# Substitutions in a minibinder against a mycobacterial zinc ribbon protein

The starting design is an 89-residue minibinder that rests two helices against a zinc ribbon domain-containing protein from Mycobacteriaceae. All structures and outcomes here are computed, and none has been tested experimentally.

Target: MALIACPECKKQVSDKAPTCPACGVPILRESKVVVYGYTQQFAINPKVQVFWNGAPVGSVKKGDCISFDIKADGEISFKSSMRKASLRVHTGRVTNIKISWDRITGKMIPRIVDVVTPGA

Starting design: QSLRQLRRNLMFEANNLYRDVDEAEREPVDDEDIEELIEEFREIIRVLERLMNMPDISDSFRAFARYQYRRARRLFNRLLRLRRRRQQQ

Here is the predicted structure of the unmutated complex.
Amino acid sequence: MALIACPECKKQVSDKAPTCPACGVPILRESKVVVYGYTQQFAINPKVQVFWNGAPVGSVKKGDCISFDIKADGEISFKSSMRKASLRVHTGRVTNIKISWDRITGKMIPRIVDVVTPGA
Amino acid sequence: QSLRQLRRNLMFEANNLYRDVDEAEREPVDDEDIEELIEEFREIIRVLERLMNMPDISDSFRAFARYQYRRARRLFNRLLRLRRRRQQQ
Repeated sequence: MALIACPECKKQVSDKAPTCPACGVPILRESKVVVYGYTQQFAINPKVQVFWNGAPVGSVKKGDCISFDIKADGEISFKSSMRKASLRVHTGRVTNIKISWDRITGKMIPRIVDVVTPGA
Repeated sequence: QSLRQLRRNLMFEANNLYRDVDEAEREPVDDEDIEELIEEFREIIRVLERLMNMPDISDSFRAFARYQYRRARRLFNRLLRLRRRRQQQ
């Protein structure tokens, strides 16, 4: 837990506070998911479709990334043809996810590789 | 990358696609899954066609590429027939 300056009144507030206790302004925290595509070498490079709570948010190619904002806890899911995977993601932080492929089973493996809490 | 590494990568990718066709024929799958799989088959066939026509590869690697190309084309045709049957429903 860390203290930050209120963007309106500049008084110190908890980075966990939903509103500034001094002036009442909402304390906005960056809540984002960043998805990094796989970096493994293949002869073809399929795109991975990305969904947030079942809704499409984009696709990611090998060596590329996409990001999107979230407002609440939810489920990120991934699809490439017949391959699917999902993870639970928590709001109030920047969650970095890396996609890879299991070279034995062919499964798509998303992994949370870093979590950054803004203001901390 | 070396031809040995490329052969291993192609086998991995091709085997996954081949398995997906078998699964798509046995299980209900979305039309979007079928279209995505068709696109992936077009890509791997394009790669294999390029490899089997390369001037500076061993006879062994060319035979491998040609075999995989023919196999991929057969499975691609099965996949196209599956799509056609679903569209006629």

Helix 1 lies across target Q41–I44, M82, R83 and the loop around R103. Helix 2 meets target I44, K79 and S81. Substitutions always refer to the binder, and each candidate is built on and compared with the current lead, initially the starting design.

## E36M

Binder E36 packs against target S81 and hydrogen-bonds to its backbone. After E36M, how well does this binder bind?

Prediction: Probably about as well as before. Methionine contacts target Q49, S80 and S81, perhaps offsetting the lost hydrogen bond. The lead is unchanged.

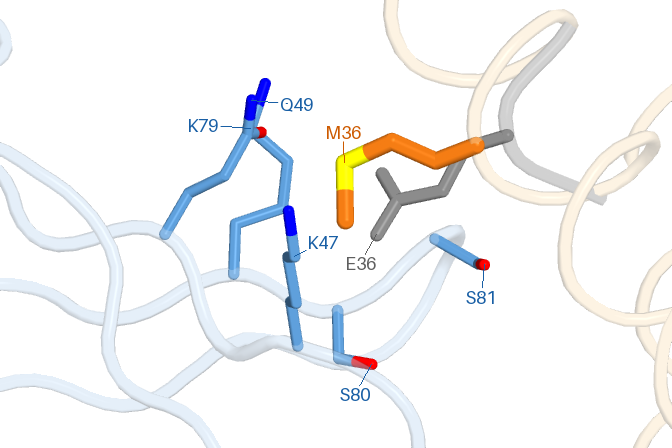
E36M near target Q49, S80 and S81, with the old side chain gray, the new one orange and target residues blue. Only one of the repeated predictions is pictured each time, with dashes for its possible hydrogen bonds; the description keeps to bonds found in a majority of the models.

## N16T

Binder N16 grazes target R83, T105 and G106. Should N16T go into an affinity-maturation round?

Prediction: Optional; binding seems unaffected. Threonine, also small and polar, still brushes target R83 and G106. N16 stays.

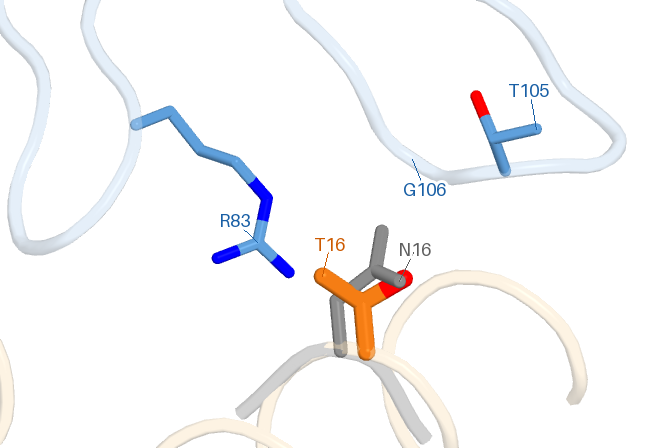
N16T near target R83, T105 and G106.

## V47I

Binder V47 only just reaches target A43 and I44. What consequence does V47I have for binding?

Prediction: Essentially none. The longer isoleucine rests on target A43 without evident benefit, and is not kept.

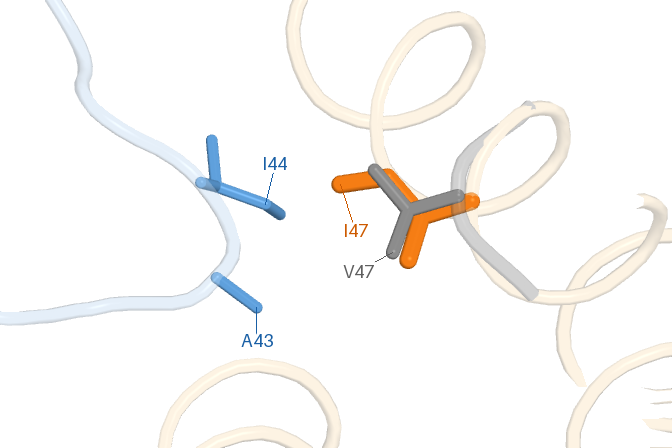
V47I near target A43 and I44.

## D33K+I44L

Binder D33 forms a salt bridge with target K79, and binder I44 touches target I44. How well does the candidate bind after D33K+I44L?

Prediction: Probably less well. No reliable binding arrangement emerges, and both are dropped. Lysine may repel target K79, though the leucine could also contribute.

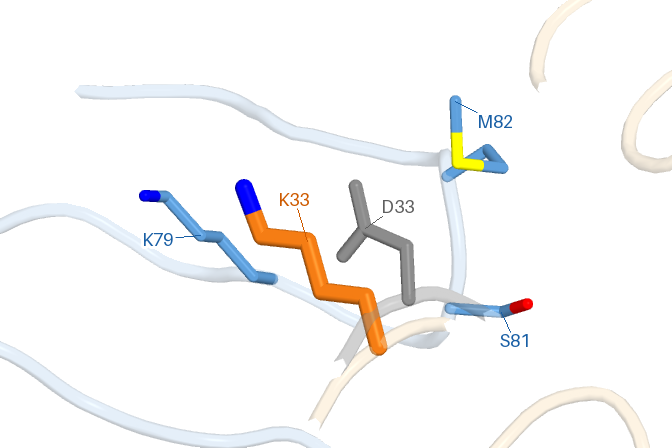
D33K near target K79, S81 and M82.

## D33Y

Here only binder D33, the partner of target K79, changes. Should D33Y go forward?

Prediction: No; it seems to undermine binding. The binder has no convincing placement, plausibly because a bulky, neutral tyrosine cannot replace the charge pair.

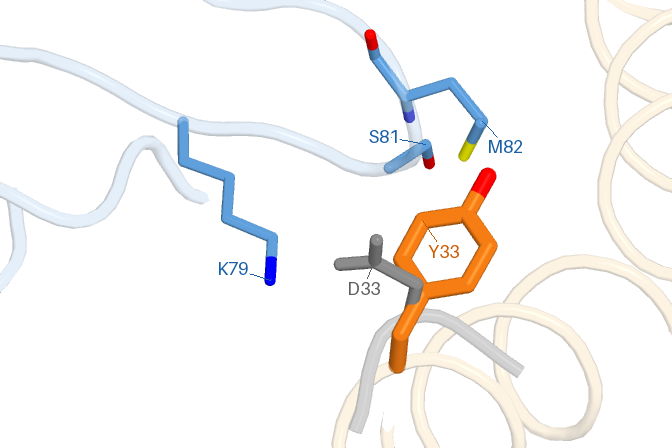
D33Y near target K79, S81 and M82.

## N15R+D20I

Binder N15 has no steady contact, while D20 touches target M82 and pairs with R83. What does N15R+D20I do to binding?

Prediction: Binding becomes stronger, making this the current lead. Binder I20 packs against target M82 and R83, and R15 skims target R103 and I104. Nonpolar packing may outweigh the lost salt bridge, but neither substitution can be credited alone.

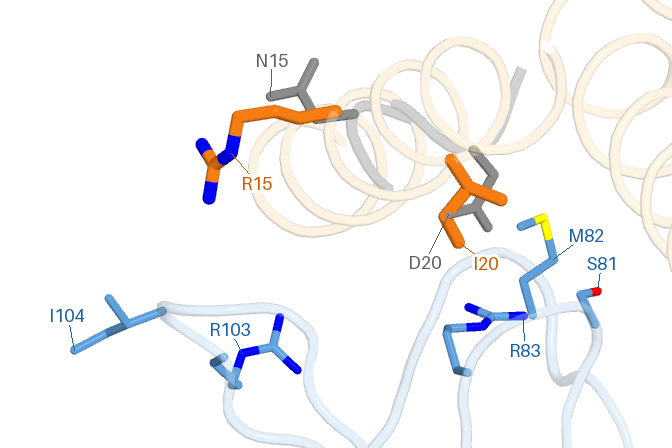
N15R+D20I near target M82, R83, R103 and I104.

## N16F+E36L

Binder N16 brushes target R83 and G106, and E36 hydrogen-bonds to the backbone of target S81. How well does the N16F+E36L candidate bind?

Prediction: Probably less well, so both are dropped. The complex is too uncertain to show contacts. The phenyl ring may crowd the target loop, or the branched leucine may fit poorly.

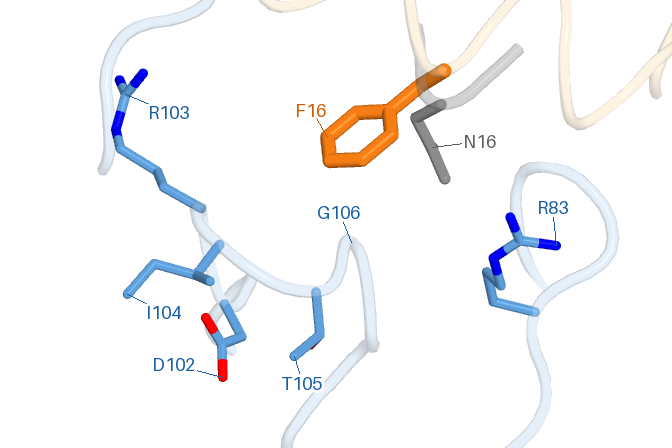
N16F near target R83 and D102–G106.

## E40N

In the current lead, binder E40 hydrogen-bonds to target S81 and pairs with R83. Should E40N be carried forward?

Prediction: Yes; it seems to boost binding and joins the lead. Asparagine keeps the hydrogen bond and packs against target I44, while binder E23 takes up the salt bridge to target R83. The shorter, neutral side chain probably fits better beside a nonpolar residue.

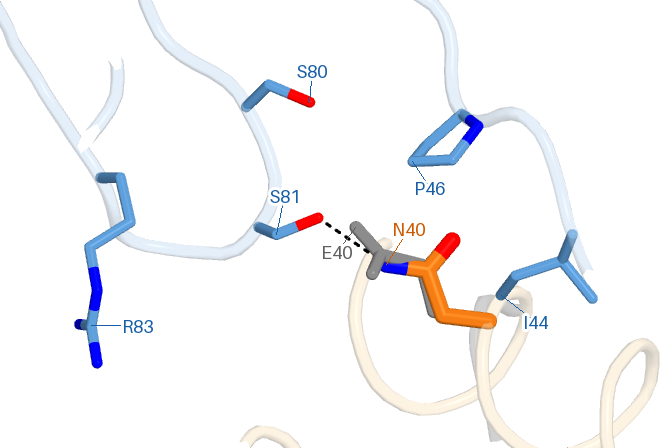
E40N near target I44, P46, S81 and R83.

## E23D

Binder E23 now pairs with target R83. How does E23D affect binding?

Prediction: Binding is essentially unchanged. Aspartate preserves the salt bridge, which may be why, although binder I20 loses its packing against target R83. E23 stays.

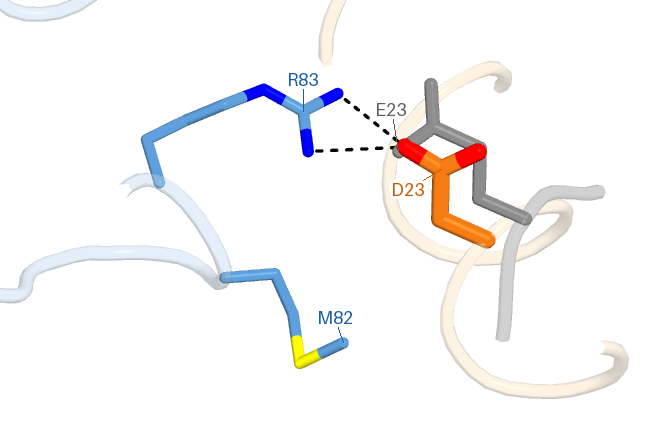
E23D near target M82 and R83.

## E32S

Binder E32 hydrogen-bonds to target Q49. After E32S, how well does this binder bind?

Prediction: Probably about as well. Serine merely grazes target K79, suggesting that the lost bond contributes little. E32 is retained.

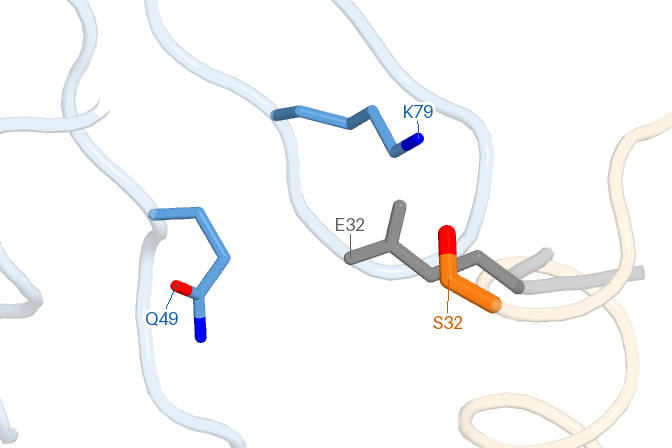
E32S near target Q49 and K79.

## N9A

Binder N9 touches target F42 and hydrogen-bonds to target R103 and the Q41 backbone. Is N9A worth including?

Prediction: Optional; binding seems unaffected. Alanine keeps only the contact with target F42, so both hydrogen bonds appear dispensable here. N9 stays.

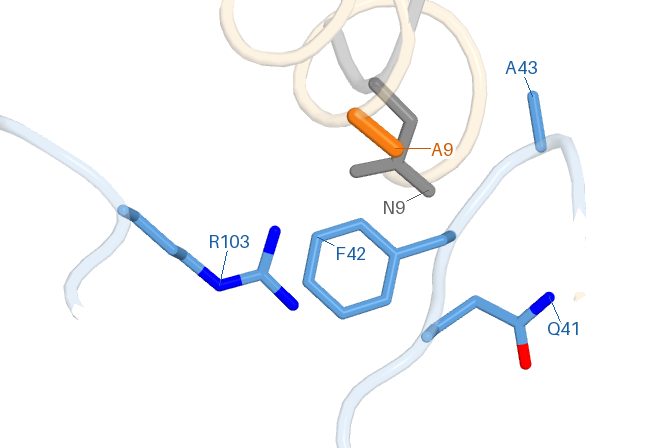
N9A near target Q41, F42 and R103.

## E23P+E36F

Binder E23 pairs with target R83, while E36 contacts target S80 and the S81 backbone. What consequence does E23P+E36F have?

Prediction: Binding becomes much weaker, with no dependable fit, and both are dropped. Proline removes the charge and may distort helix 1, while phenylalanine may be too bulky. Their effects cannot be separated.

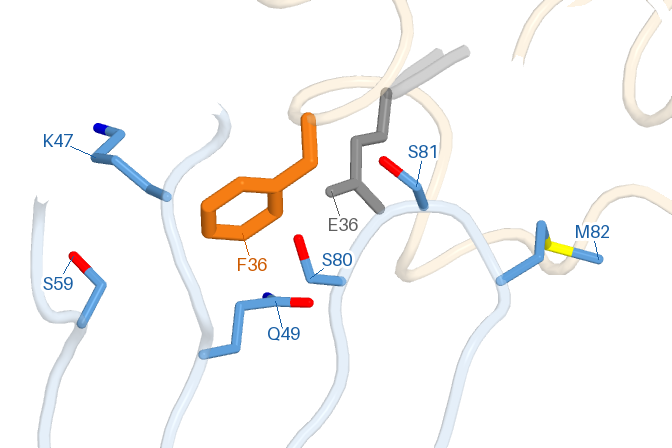
E36F near target K47, Q49, S80 and S81.

## N16A

Binder N16 now only skims target G106. How well does the N16A candidate bind?

Prediction: Probably less well, so N16 stays. Alanine grazes target R83, and binder N9 loses its hydrogen bond to target R103. A polar group may help here, but such sparse contacts explain little.

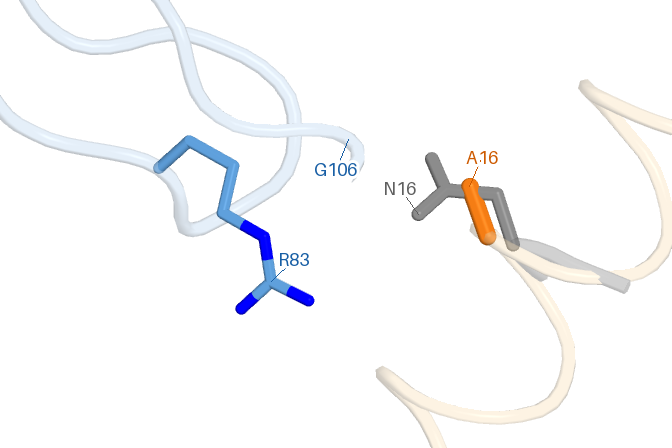
N16A near target R83 and G106.

## E43F

Binder E43 lies against target I44. Should E43F go forward?

Prediction: No; it seems to undermine binding. Phenylalanine still touches target I44, but binder Q1, L6 and N9 lose packing against target Q41–A43. The ring may shift how the binder sits.

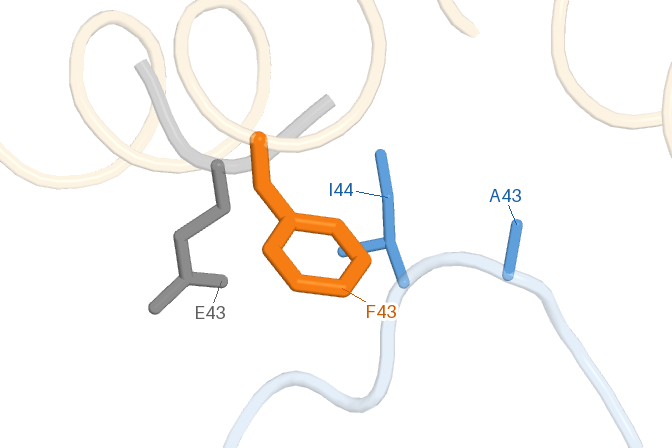
E43F near target A43 and I44.

## E36K

Binder E36 packs against target S80 and hydrogen-bonds to the S81 backbone. What does E36K do to binding?

Prediction: Binding becomes weaker, and E36K is dropped. Lysine finds no steady partner, and helix 1 loses contacts with target F42–I44. Repulsion from nearby target K47 is a possible cause.

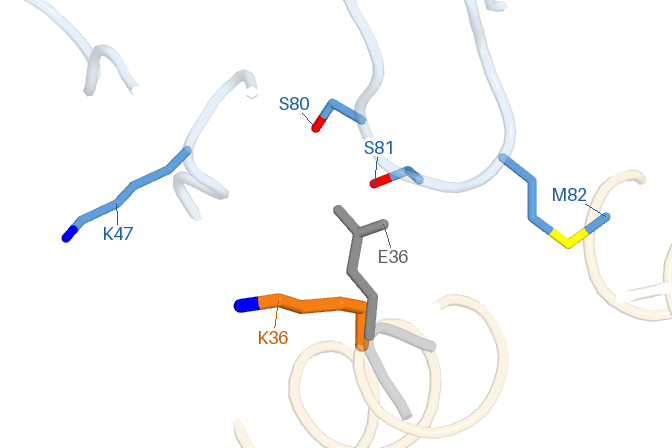
E36K near target K47, S80 and S81.

## E36M with N15R+D20I+E40N

Binder E36, still against target S80 and S81, is changed to methionine in the current lead. How well does this candidate bind?

Prediction: Probably far better, and it becomes the lead. Methionine packs against target K47, Q49 and S80. On helix 1, binder E13 gains a salt bridge with target R103, N16 hydrogen-bonds to that residue's backbone, and F12 meets target I104, although a few other contacts disappear.

E36M made no real difference in the starting design. The intervening substitutions may position the binder so that this flexible, uncharged side chain can settle in.

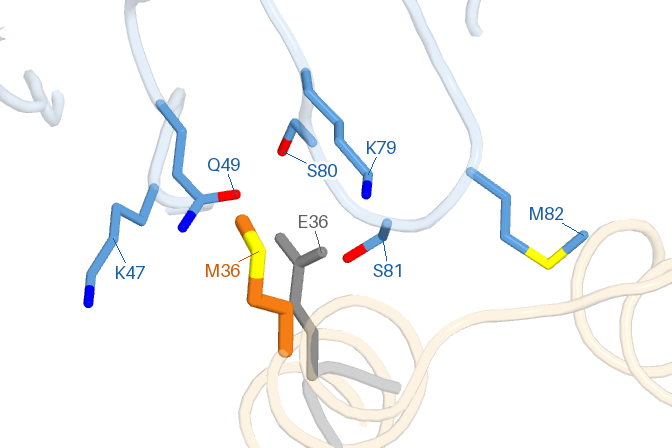
E36M near target K47, Q49, S80 and S81.

## D33Q

Binder D33 pairs with target K79, packs against S81 and M82, and hydrogen-bonds to the M82 backbone. Should D33Q be included?

Prediction: No; it seems to undermine binding severely. Glutamine only brushes target K79 and M82, and helix 1 loses its new contacts with target R103 and I104. A short, negative side chain here probably anchors the whole arrangement.

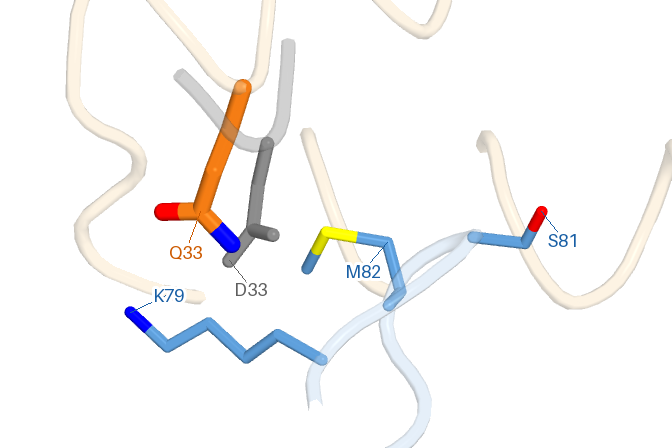
D33Q near target K79, S81 and M82.

## N16V+E23D

Binder N16 touches target G106 and hydrogen-bonds to the R103 backbone, while E23 pairs with target R83. What consequence does N16V+E23D have?

Prediction: Binding becomes weaker, and both are dropped. Valine touches target G106 but lacks a hydrogen-bonding side chain, and aspartate merely grazes target M82. E23D was tolerated earlier, which casts suspicion on valine, but this time the salt bridge is lost too.

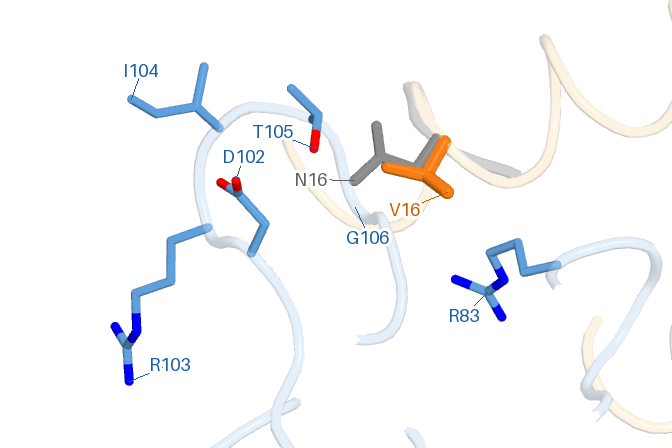
N16V near target R83 and D102–G106.

## D31P

Binder D31 has no steady contact with the target. After D31P, how well does this binder bind?

Prediction: Probably about as well. Proline makes no steady contact either, and the first turn of a helix often tolerates it. Binder E32 loses its packing against target Q49, and D31 stays.

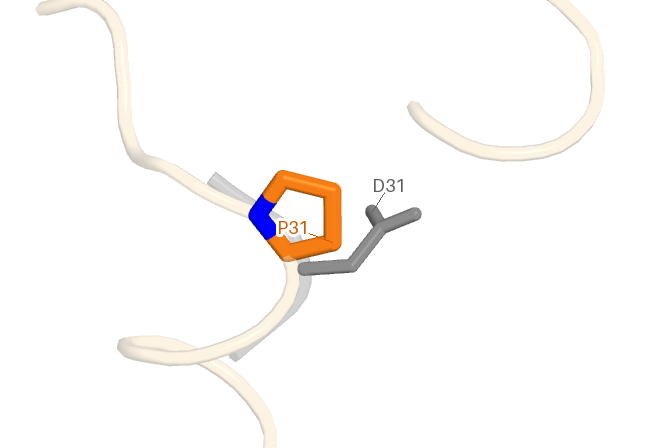
D31P, with no target residue close enough to be drawn.

## What this target wants from a binder

The best design carries N15R+D20I+E36M+E40N. It has a confidently modelled interface and is predicted to bind far better than the starting design.

Final design: QSLRQLRRNLMFEARNLYRIVDEAEREPVDDEDIEMLIENFREIIRVLERLMNMPDISDSFRAFARYQYRRARRLFNRLLRLRRRRQQQ

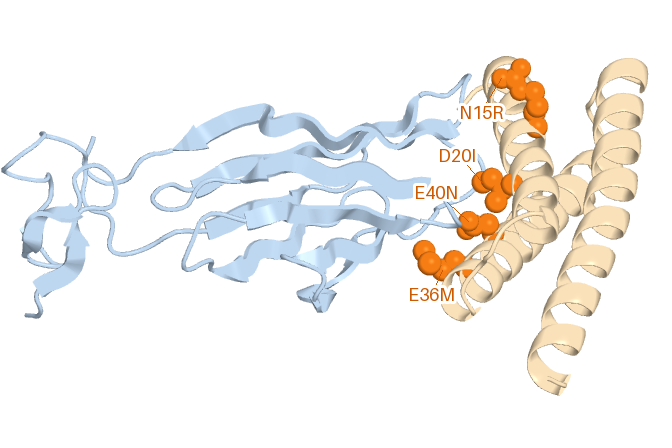
The final complex, with the target pale blue, the binder pale orange and side chains that differ from the start as orange spheres.

On helix 2, the predictions favor aspartate at binder position 33 for target K79, and asparagine at 40 between target I44 and S81. They favor flexible, nonpolar methionine at 36 against target K47, Q49 and S80, but only alongside the other retained substitutions.

On helix 1, they favor isoleucine at 20 against target M82 and R83 together with arginine at 15 near target I104, a pair never tried separately. Polar N16 and acidic E13 engage target R103, while acidic E23 meets target R83. Binder F12, which packs against the same target loop as N16, and E13 are never varied, so their importance rests on contacts alone.

The predictions argue against replacing binder D33, and against lysine at 36, phenylalanine at 43 or alanine at 16. Phenylalanine or valine at 16, proline at 23, and leucine or phenylalanine at 36 are also suspect, though each appears only in a pair. Binder positions 9, 31, 32 and 47 tolerate the substitutions tried, but tolerance in one design may not carry over to the next.